The target is a response regulator from an uncultured Tateyamaria species.

Target sequence: MSGRKIVLVDDDEAYLAALAGELRGDASVHTFGRVVDCLEFLKQKGENVDIICVDLFMPDVQGVDWQLSGLSTIKQIREIYREDAPVIGVLSGMDAVVHIHTCLKNGADWFIEKRFDVKSVADQLLEKPLQPTAVNA

Starting nanobody, numbered sequentially along the chain: EVQLVESGGGLVQPGGSLRLSCAASGRTTDNMLMGWFRQAPGQEREFVALIRLSDGSTDYSDSAKGRFTISRDNAKNTVYLQMNSLKPEDTGVYFCAAIPLGVIVPPYWGQGTQVTVSS

Modelled complex:
């Protein structure tokens, strides 16, 4: 349908599997349980990527267990692509009122709390075009 | 879509007070954050305060804590920023933001209202 190429990075394997399952009939999906694997894939630039979804709490590239490593990941994605970055969104179980401003500051285009059902998230990823953010706004 | 109308900016002396208002219209929900960001000349836009419309929970930047209070009137889809003990470093354009939750959309921004704190 949309033909979108979607990258998901999240250390929650069950969540990854559920969301990818809802997407695969209609999108090309690459899933990563570890940030380092996601970044290696993106650096190769073997395919165009339309959307990258990042979880906030997962081990970062340096292997620190519990910090908001999604923010560091967003910054590194922006450095890989610079001005040509795909749409970068955050999917998180964390409270948006506390965390969204930091996500936006670090280059995220949107934030959604994981408490919404996976089918609804998948439908939105397939249907709603988002313009990539030109960085430094 | 959500449209935001800000008001209440102006010129004030150090130590003074201002109250900003932001009224939201269009496809609003109570599942939304609203609040304020500001931008001084030559600086990046910075977070000031946010409130979750559904339950009134808030967050403030370190510079706003103790001096600024965000509040809501859900019947009017309006949020207010009461700014007390204003300092010259509070000078800037204050932008209202509305951030729908549970949907994948970017934040909505107002056009901004100027706040100038000058002796």
């Amino acid at each position: 349908m949309s033909g979108r190429k979607i990258v998901l990075v999240d250390d929650d394997e069950a969540y990854l599997a559920a969301l990818a399952g809802e997407l695969r009939g209609d999108a090309s999906v690459h899933t990563f349980g570890r940030v380092v694997d996601c970044l290696e894939f993106l650096k190769q630039k073997g395919e165009n990527v339309d959307i990258i979804c990042v979880d906030l709490f997962m081990p970062d590239v340096q292997g620190v267990d519990w910090q908001l490593s999604g923010l560091s990941t967003i910054k590194q994605i922006r450095e890989i692509y610079r001005e040509d970055a795909p749409v970068i969104g955050v999917l998180s179980g964390m409270d948006a009122v506390v965390h969204i401003h930091t996500c936006l500051k670090n280059g995220a285009d949107w934030f959604i709390e994981k408490r919404f059902d996976v089918k609804s998230v998948a439908d939105q990823l397939l249907e709603k075009p988002l313009q990539p953010t030109a960085v430094n706004a | 879509e959500v449209q935001l109308v800000e008001s209440g900016g102006g010129l004030v002396q150090p130590g003074g007070s201002l109250r900003l208002s932001c009224a939201a219209s269009g496809r609003t929900t109570d599942n939304m954050l609203m609040g304020w960001f500001r931008q001084a000349p030559g600086q990046e836009r910075e977070f000031v305060a946010l409130i979750r419309l559904s339950d009134g929970s808030t967050d403030y930047s370190d510079s706003a804590k103790g001096r600024f209070t965000i509040s809501r009137d859900n019947a009017k889809n309006t949020v207010y920023l009461q700014m007390n003990s204003l300092k010259p470093e509070d000078t800037g354009v204050y932008f209202c933001a509305a951030i729908p939750l549970g949907v994948i959309v970017p934040p909505y921004w107002g056009q901004g209202t100027q706040v100038t704190v000058s002796s």

All structures and binding outcomes here came from computer prediction, and none was measured in an experiment.

## Trial 1: position 33

We begin in the binder's CDR1, with L to F at position 33. The leucine rested against A96 and V97 on a target helix. This swap was predicted to weaken binding sharply, and the starting design remained our template, the best design so far. The variant could not be placed reliably, so we can only infer that the ring was too bulky.

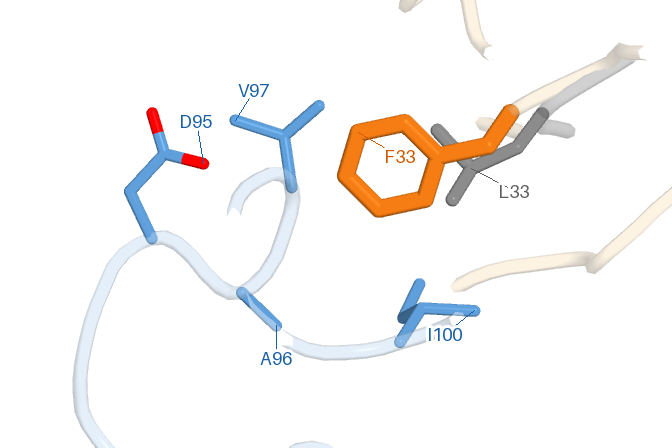
L to F at position 33 near target D95, A96, V97 and I100, with the old side chain gray, the new one orange and target residues blue. Throughout, dashed lines are the polar contacts of just the one model drawn; the text follows the consensus of the predictions, so the two can differ.

## Trial 2: position 104

Over in CDR3 came I to Y at position 104. The isoleucine nestled among target W110, I112, Q124 and L125, with a backbone hydrogen bond to Q124. Predicted binding weakened, so the template stood. Tyrosine kept W110 but otherwise lay against D109, Q131 and P132, and the hydrogen bond was gone. It probably could not fit the hydrophobic hollow that isoleucine had filled.

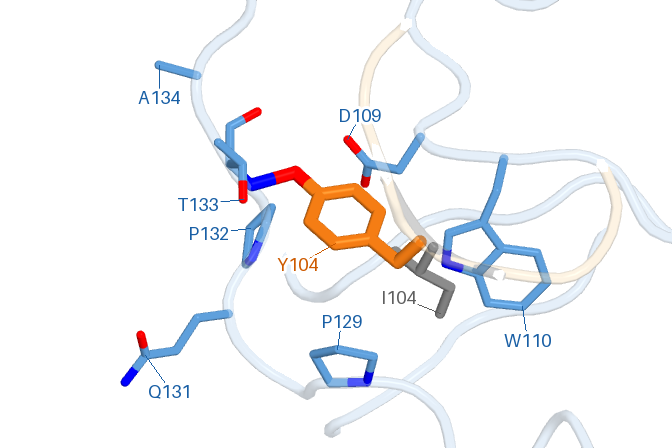
I to Y at position 104 near target D109, W110, Q131 and P132, with the old binder overlaid on the new pose.

## Trial 3: position 33

What about L to R at position 33, the leucine touching target A96 and V97? Binding was predicted to become much weaker, and the swap was dropped. No trustworthy pose emerged, but a long, charged side chain seems a poor partner for those small, nonpolar residues.

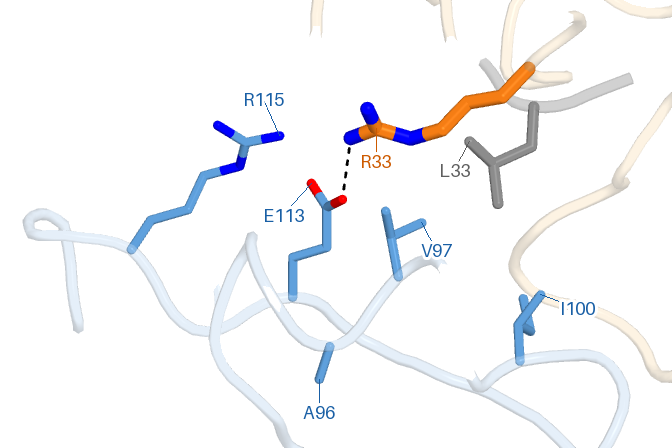
L to R at position 33 near target A96, V97, I100, E113 and R115.

## Trial 4: position 106

Next was P to R at position 106, where the CDR3 proline only grazed target D109. The swap was predicted to weaken binding and was set aside. Arginine reached target W110 and K128, but the whole pose moved. Binder V103 gained contacts with F116 and S120 and a backbone hydrogen bond with E113, while binder L33 left A96 and binder R52 lost its salt bridge to E113. Perhaps the rigid proline had been holding the loop in shape.

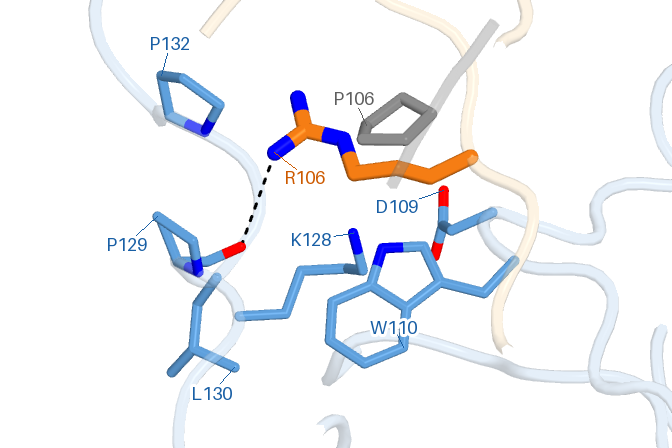
P to R at position 106 near target D109, W110 and K128.

## Trial 5: position 57

In CDR2 we had S to W at position 57. The serine just brushed target V97. The prediction was a large loss of binding, leaving the template as it was. With no dependable pose, the cause is uncertain, though there may have been too little room for tryptophan.

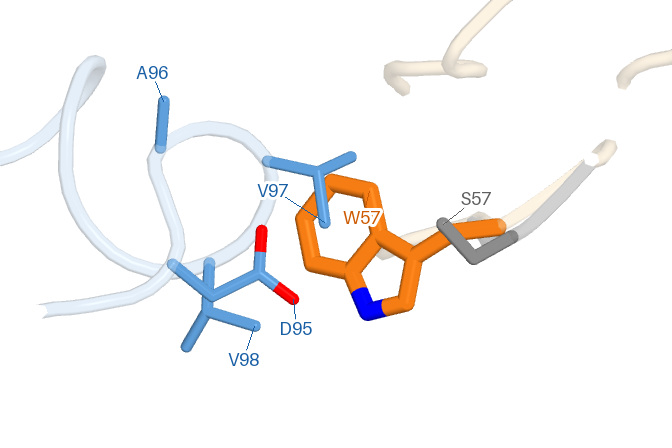
S to W at position 57 near target D95, A96, V97 and V98, with the variant overlaid on the earlier pose.

## Trial 6: position 31

Back in CDR1, the swap was N to T at position 31, which leaned on target F116. Predicted binding hardly changed, and the template kept its asparagine. Threonine touched the same ring, suggesting that either small polar residue could supply this contact.

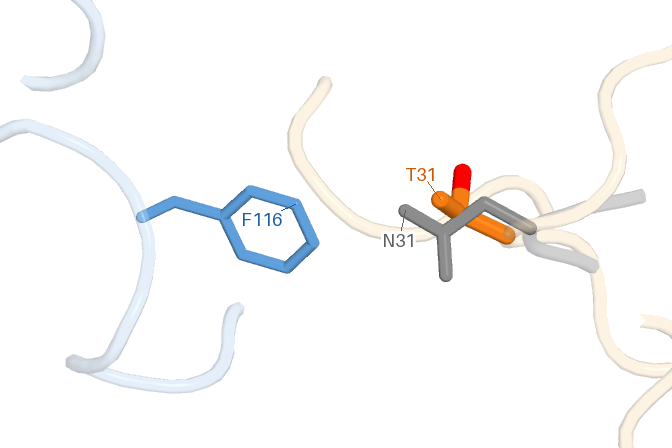
N to T at position 31 beside target F116.

## Trial 7: position 106

Now consider P to N at position 106, the proline in faint contact with target D109. This was predicted to weaken binding, so proline stayed. Asparagine hydrogen-bonded to target K128, and again the pose shifted. Binder V103 picked up F116, S120 and V121, but binder L33 lost A96, and binder R52 lost its salt bridges to D95 and E113. Such different replacements causing similar trouble pointed to a structural role for the proline.

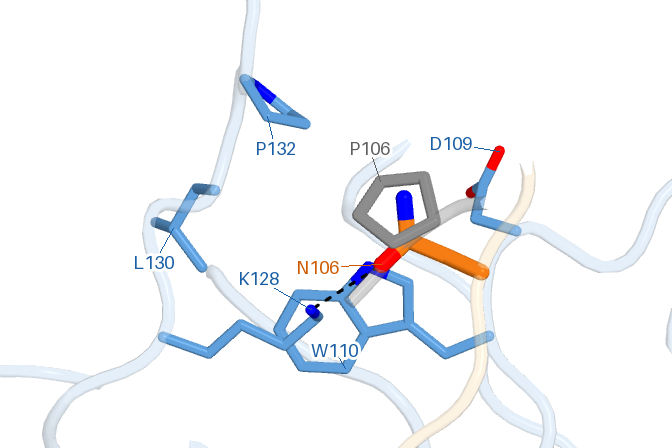
P to N at position 106 near target D109, W110 and K128.

## Trial 8: position 33

Then came L to P at position 33, replacing the leucine against target A96 and V97. Binding was predicted to weaken drastically, and the template was unchanged. The variant found no convincing placement. Proline has less reach and constrains the backbone, so this site probably needed leucine's shape as well as its nonpolar character.

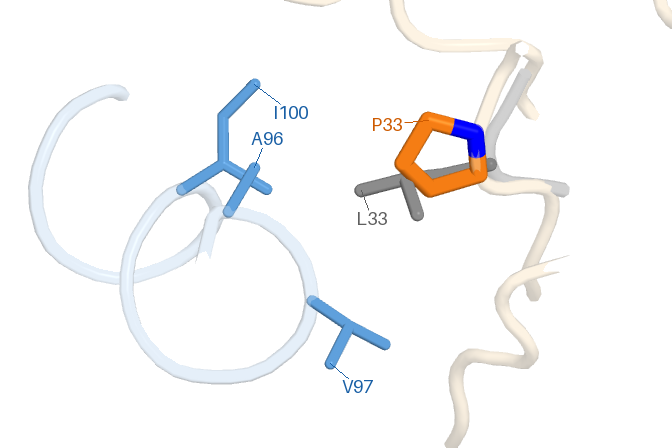
L to P at position 33 near target A96, V97 and I100, with the variant overlaid on the earlier pose.

## Trial 9: position 58

Take T to V at position 58, a CDR2 residue that skimmed target V97. The swap was predicted to leave binding about the same and was not adopted. Valine, nearly identical in shape, touched V97 just as lightly, so threonine's hydroxyl apparently mattered little.

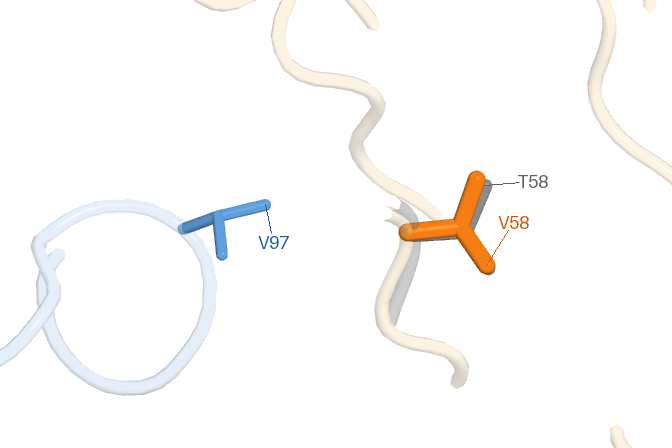
T to V at position 58 beside target V97.

## Trial 10: position 105

In CDR3, the swap was V to R at position 105, where valine made only glancing contact with target W110. Much weaker binding was predicted, and valine stayed. There was no reliable pose, and so light a contact does not explain the loss. Arginine may have disturbed the loop or been repelled by nearby target K128.

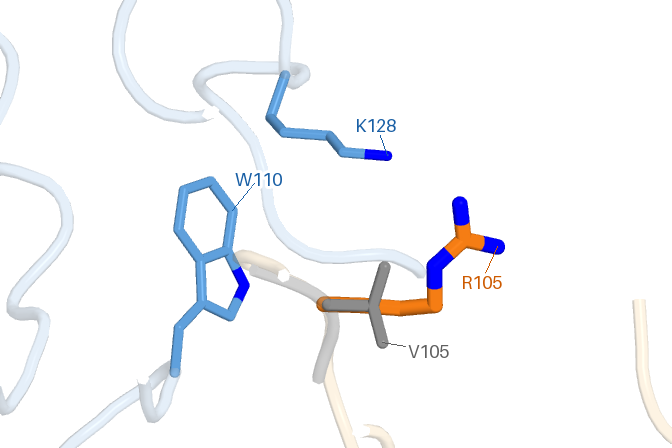
V to R at position 105 near target W110 and K128.

## Trial 11: position 59

Next was D to N at position 59, where the CDR2 aspartate lay against target V98. This swap was predicted to strengthen binding, and the variant became the template. Asparagine touched both V97 and V98 and hydrogen-bonded to their backbone. Its amide can donate hydrogen bonds, which a charged aspartate cannot, and removing a charge beside these valines probably helped too.

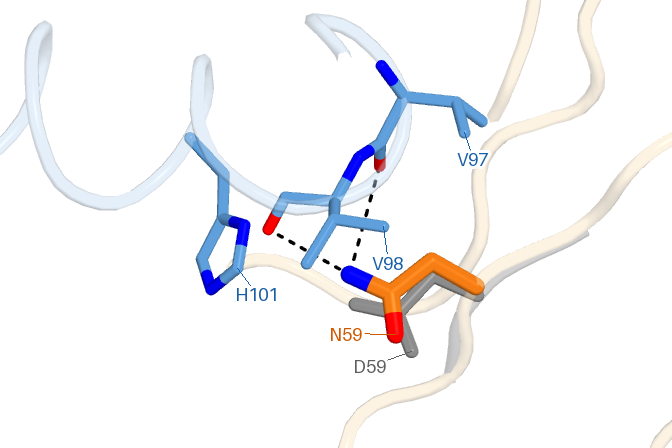
D to N at position 59 near target V97, V98 and H101.

## Trial 12: position 50

With N59 in place, we turn to L to F at position 50. This CDR2 leucine lightly touched target V97 and I100. Binding was predicted to weaken, so the template kept leucine. The ring pressed against target I100 and H101, and binder L33 also reached I100. These added contacts do not explain the loss, though the ring may have crowded the helix.

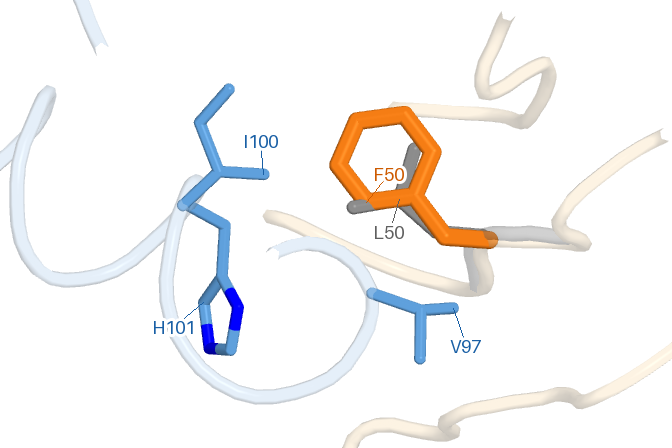
L to F at position 50 near target V97, I100 and H101.

## Trial 13: position 33

Here L to F at position 33 returned, now on the template carrying N59. The leucine still rested on target A96 and V97. Once more the swap was predicted to weaken binding severely, and it was discarded. The pose was again unreliable, and the change at position 59 had apparently made no room for a ring.

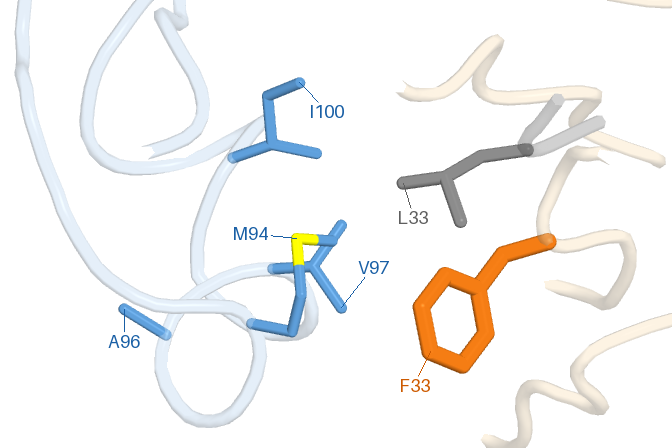
L to F at position 33 near target M94, A96, V97 and I100.

## Trial 14: position 104

How about I to V at position 104? The isoleucine contacted target W110, I112, Q124 and L125. Predicted binding was essentially unchanged, and the template retained isoleucine. The shorter valine lost L125 but kept the rest, including the backbone hydrogen bond to Q124. Together with the tyrosine result, this suggested a site suited to compact, branched hydrophobic residues.

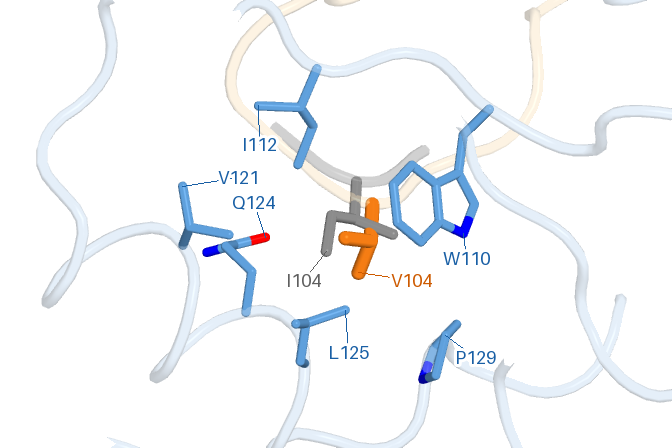
I to V at position 104 near target W110, I112, Q124 and L125.

## Trial 15: position 52

In CDR2 came R to I at position 52. The arginine formed salt bridges with target D95 and E113, while lying close to the like charge of R115. The swap was predicted to weaken binding greatly and was rejected. No credible pose remained. Isoleucine cannot pair with those acids, and their attraction had presumably outweighed any repulsion from R115.

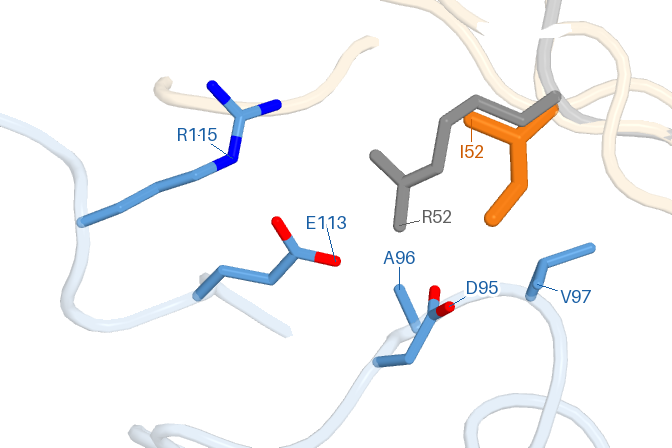
R to I at position 52 near target D95, E113 and R115, with the variant overlaid on the earlier pose.

## Trial 16: position 102

Now take G to D at position 102, a CDR3 glycine whose backbone hydrogen-bonded to target Q124. Binding was predicted to strengthen, and this variant became the template. Aspartate kept that bond and settled against target F116. Binder L101 gave up F116, contacted A96 and gained a backbone hydrogen bond with E113, while binder L33 reached I100. No salt bridge appeared for the aspartate, so the gain may have come from restraining a flexible loop and seating it better.

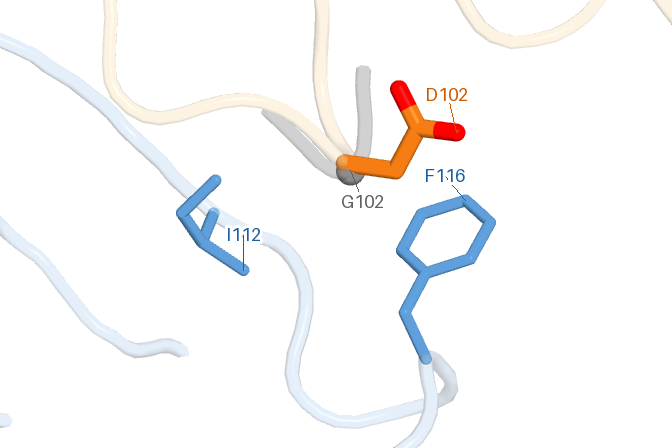
G to D at position 102 near target I112 and F116.

## What the predictions favor

The best design carried D to N at position 59 and G to D at position 102. It was predicted to bind far more strongly than the start, with a confidently modelled interface.

Final sequence: EVQLVESGGGLVQPGGSLRLSCAASGRTTDNMLMGWFRQAPGQEREFVALIRLSDGSTNYSDSAKGRFTISRDNAKNTVYLQMNSLKPEDTGVYFCAAIPLDVIVPPYWGQGTQVTVSS

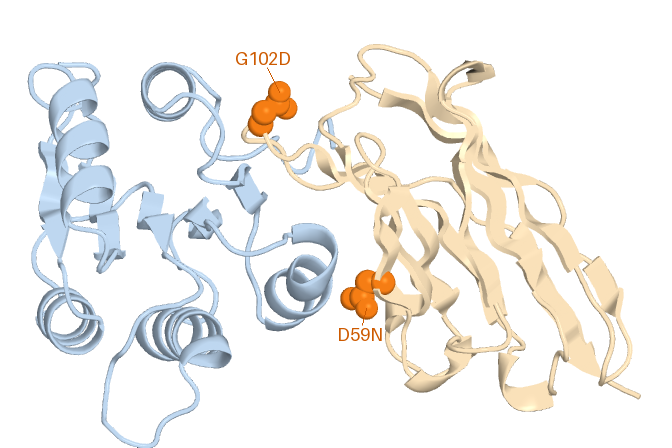
The final complex, with the target pale blue, the binder pale orange and the side chains changed from the start as orange spheres.

So what does this target want? Along its helix from A96 to L104, the predictions favor a closely fitted, largely nonpolar surface. Binder L33 covered A96, V97 and I100, and every replacement tried there was costly. Binder I99 met I100, F37 and F47 met H101, and P107 met L104, although these were never varied. At binder position 59, a neutral amide that can hydrogen-bond to the helix backbone is favored.

The target's D95 and E113 call for a positive partner, supplied by binder R52. Its patch around W110 and I112 favors isoleucine or valine at binder position 104. Beside target F116, the predictions prefer aspartate to glycine at binder position 102, with the CDR3 backbone bonded to target E113 and Q124. Binder positions 31 and 58 tolerate conservative swaps.

The predictions argue against aromatic rings at binder positions 33, 50, 57 and 104, arginine at 105, and giving up R52 or P106. A residue that hardly touched the target was not necessarily free to change, and new contacts did not always mean stronger predicted binding.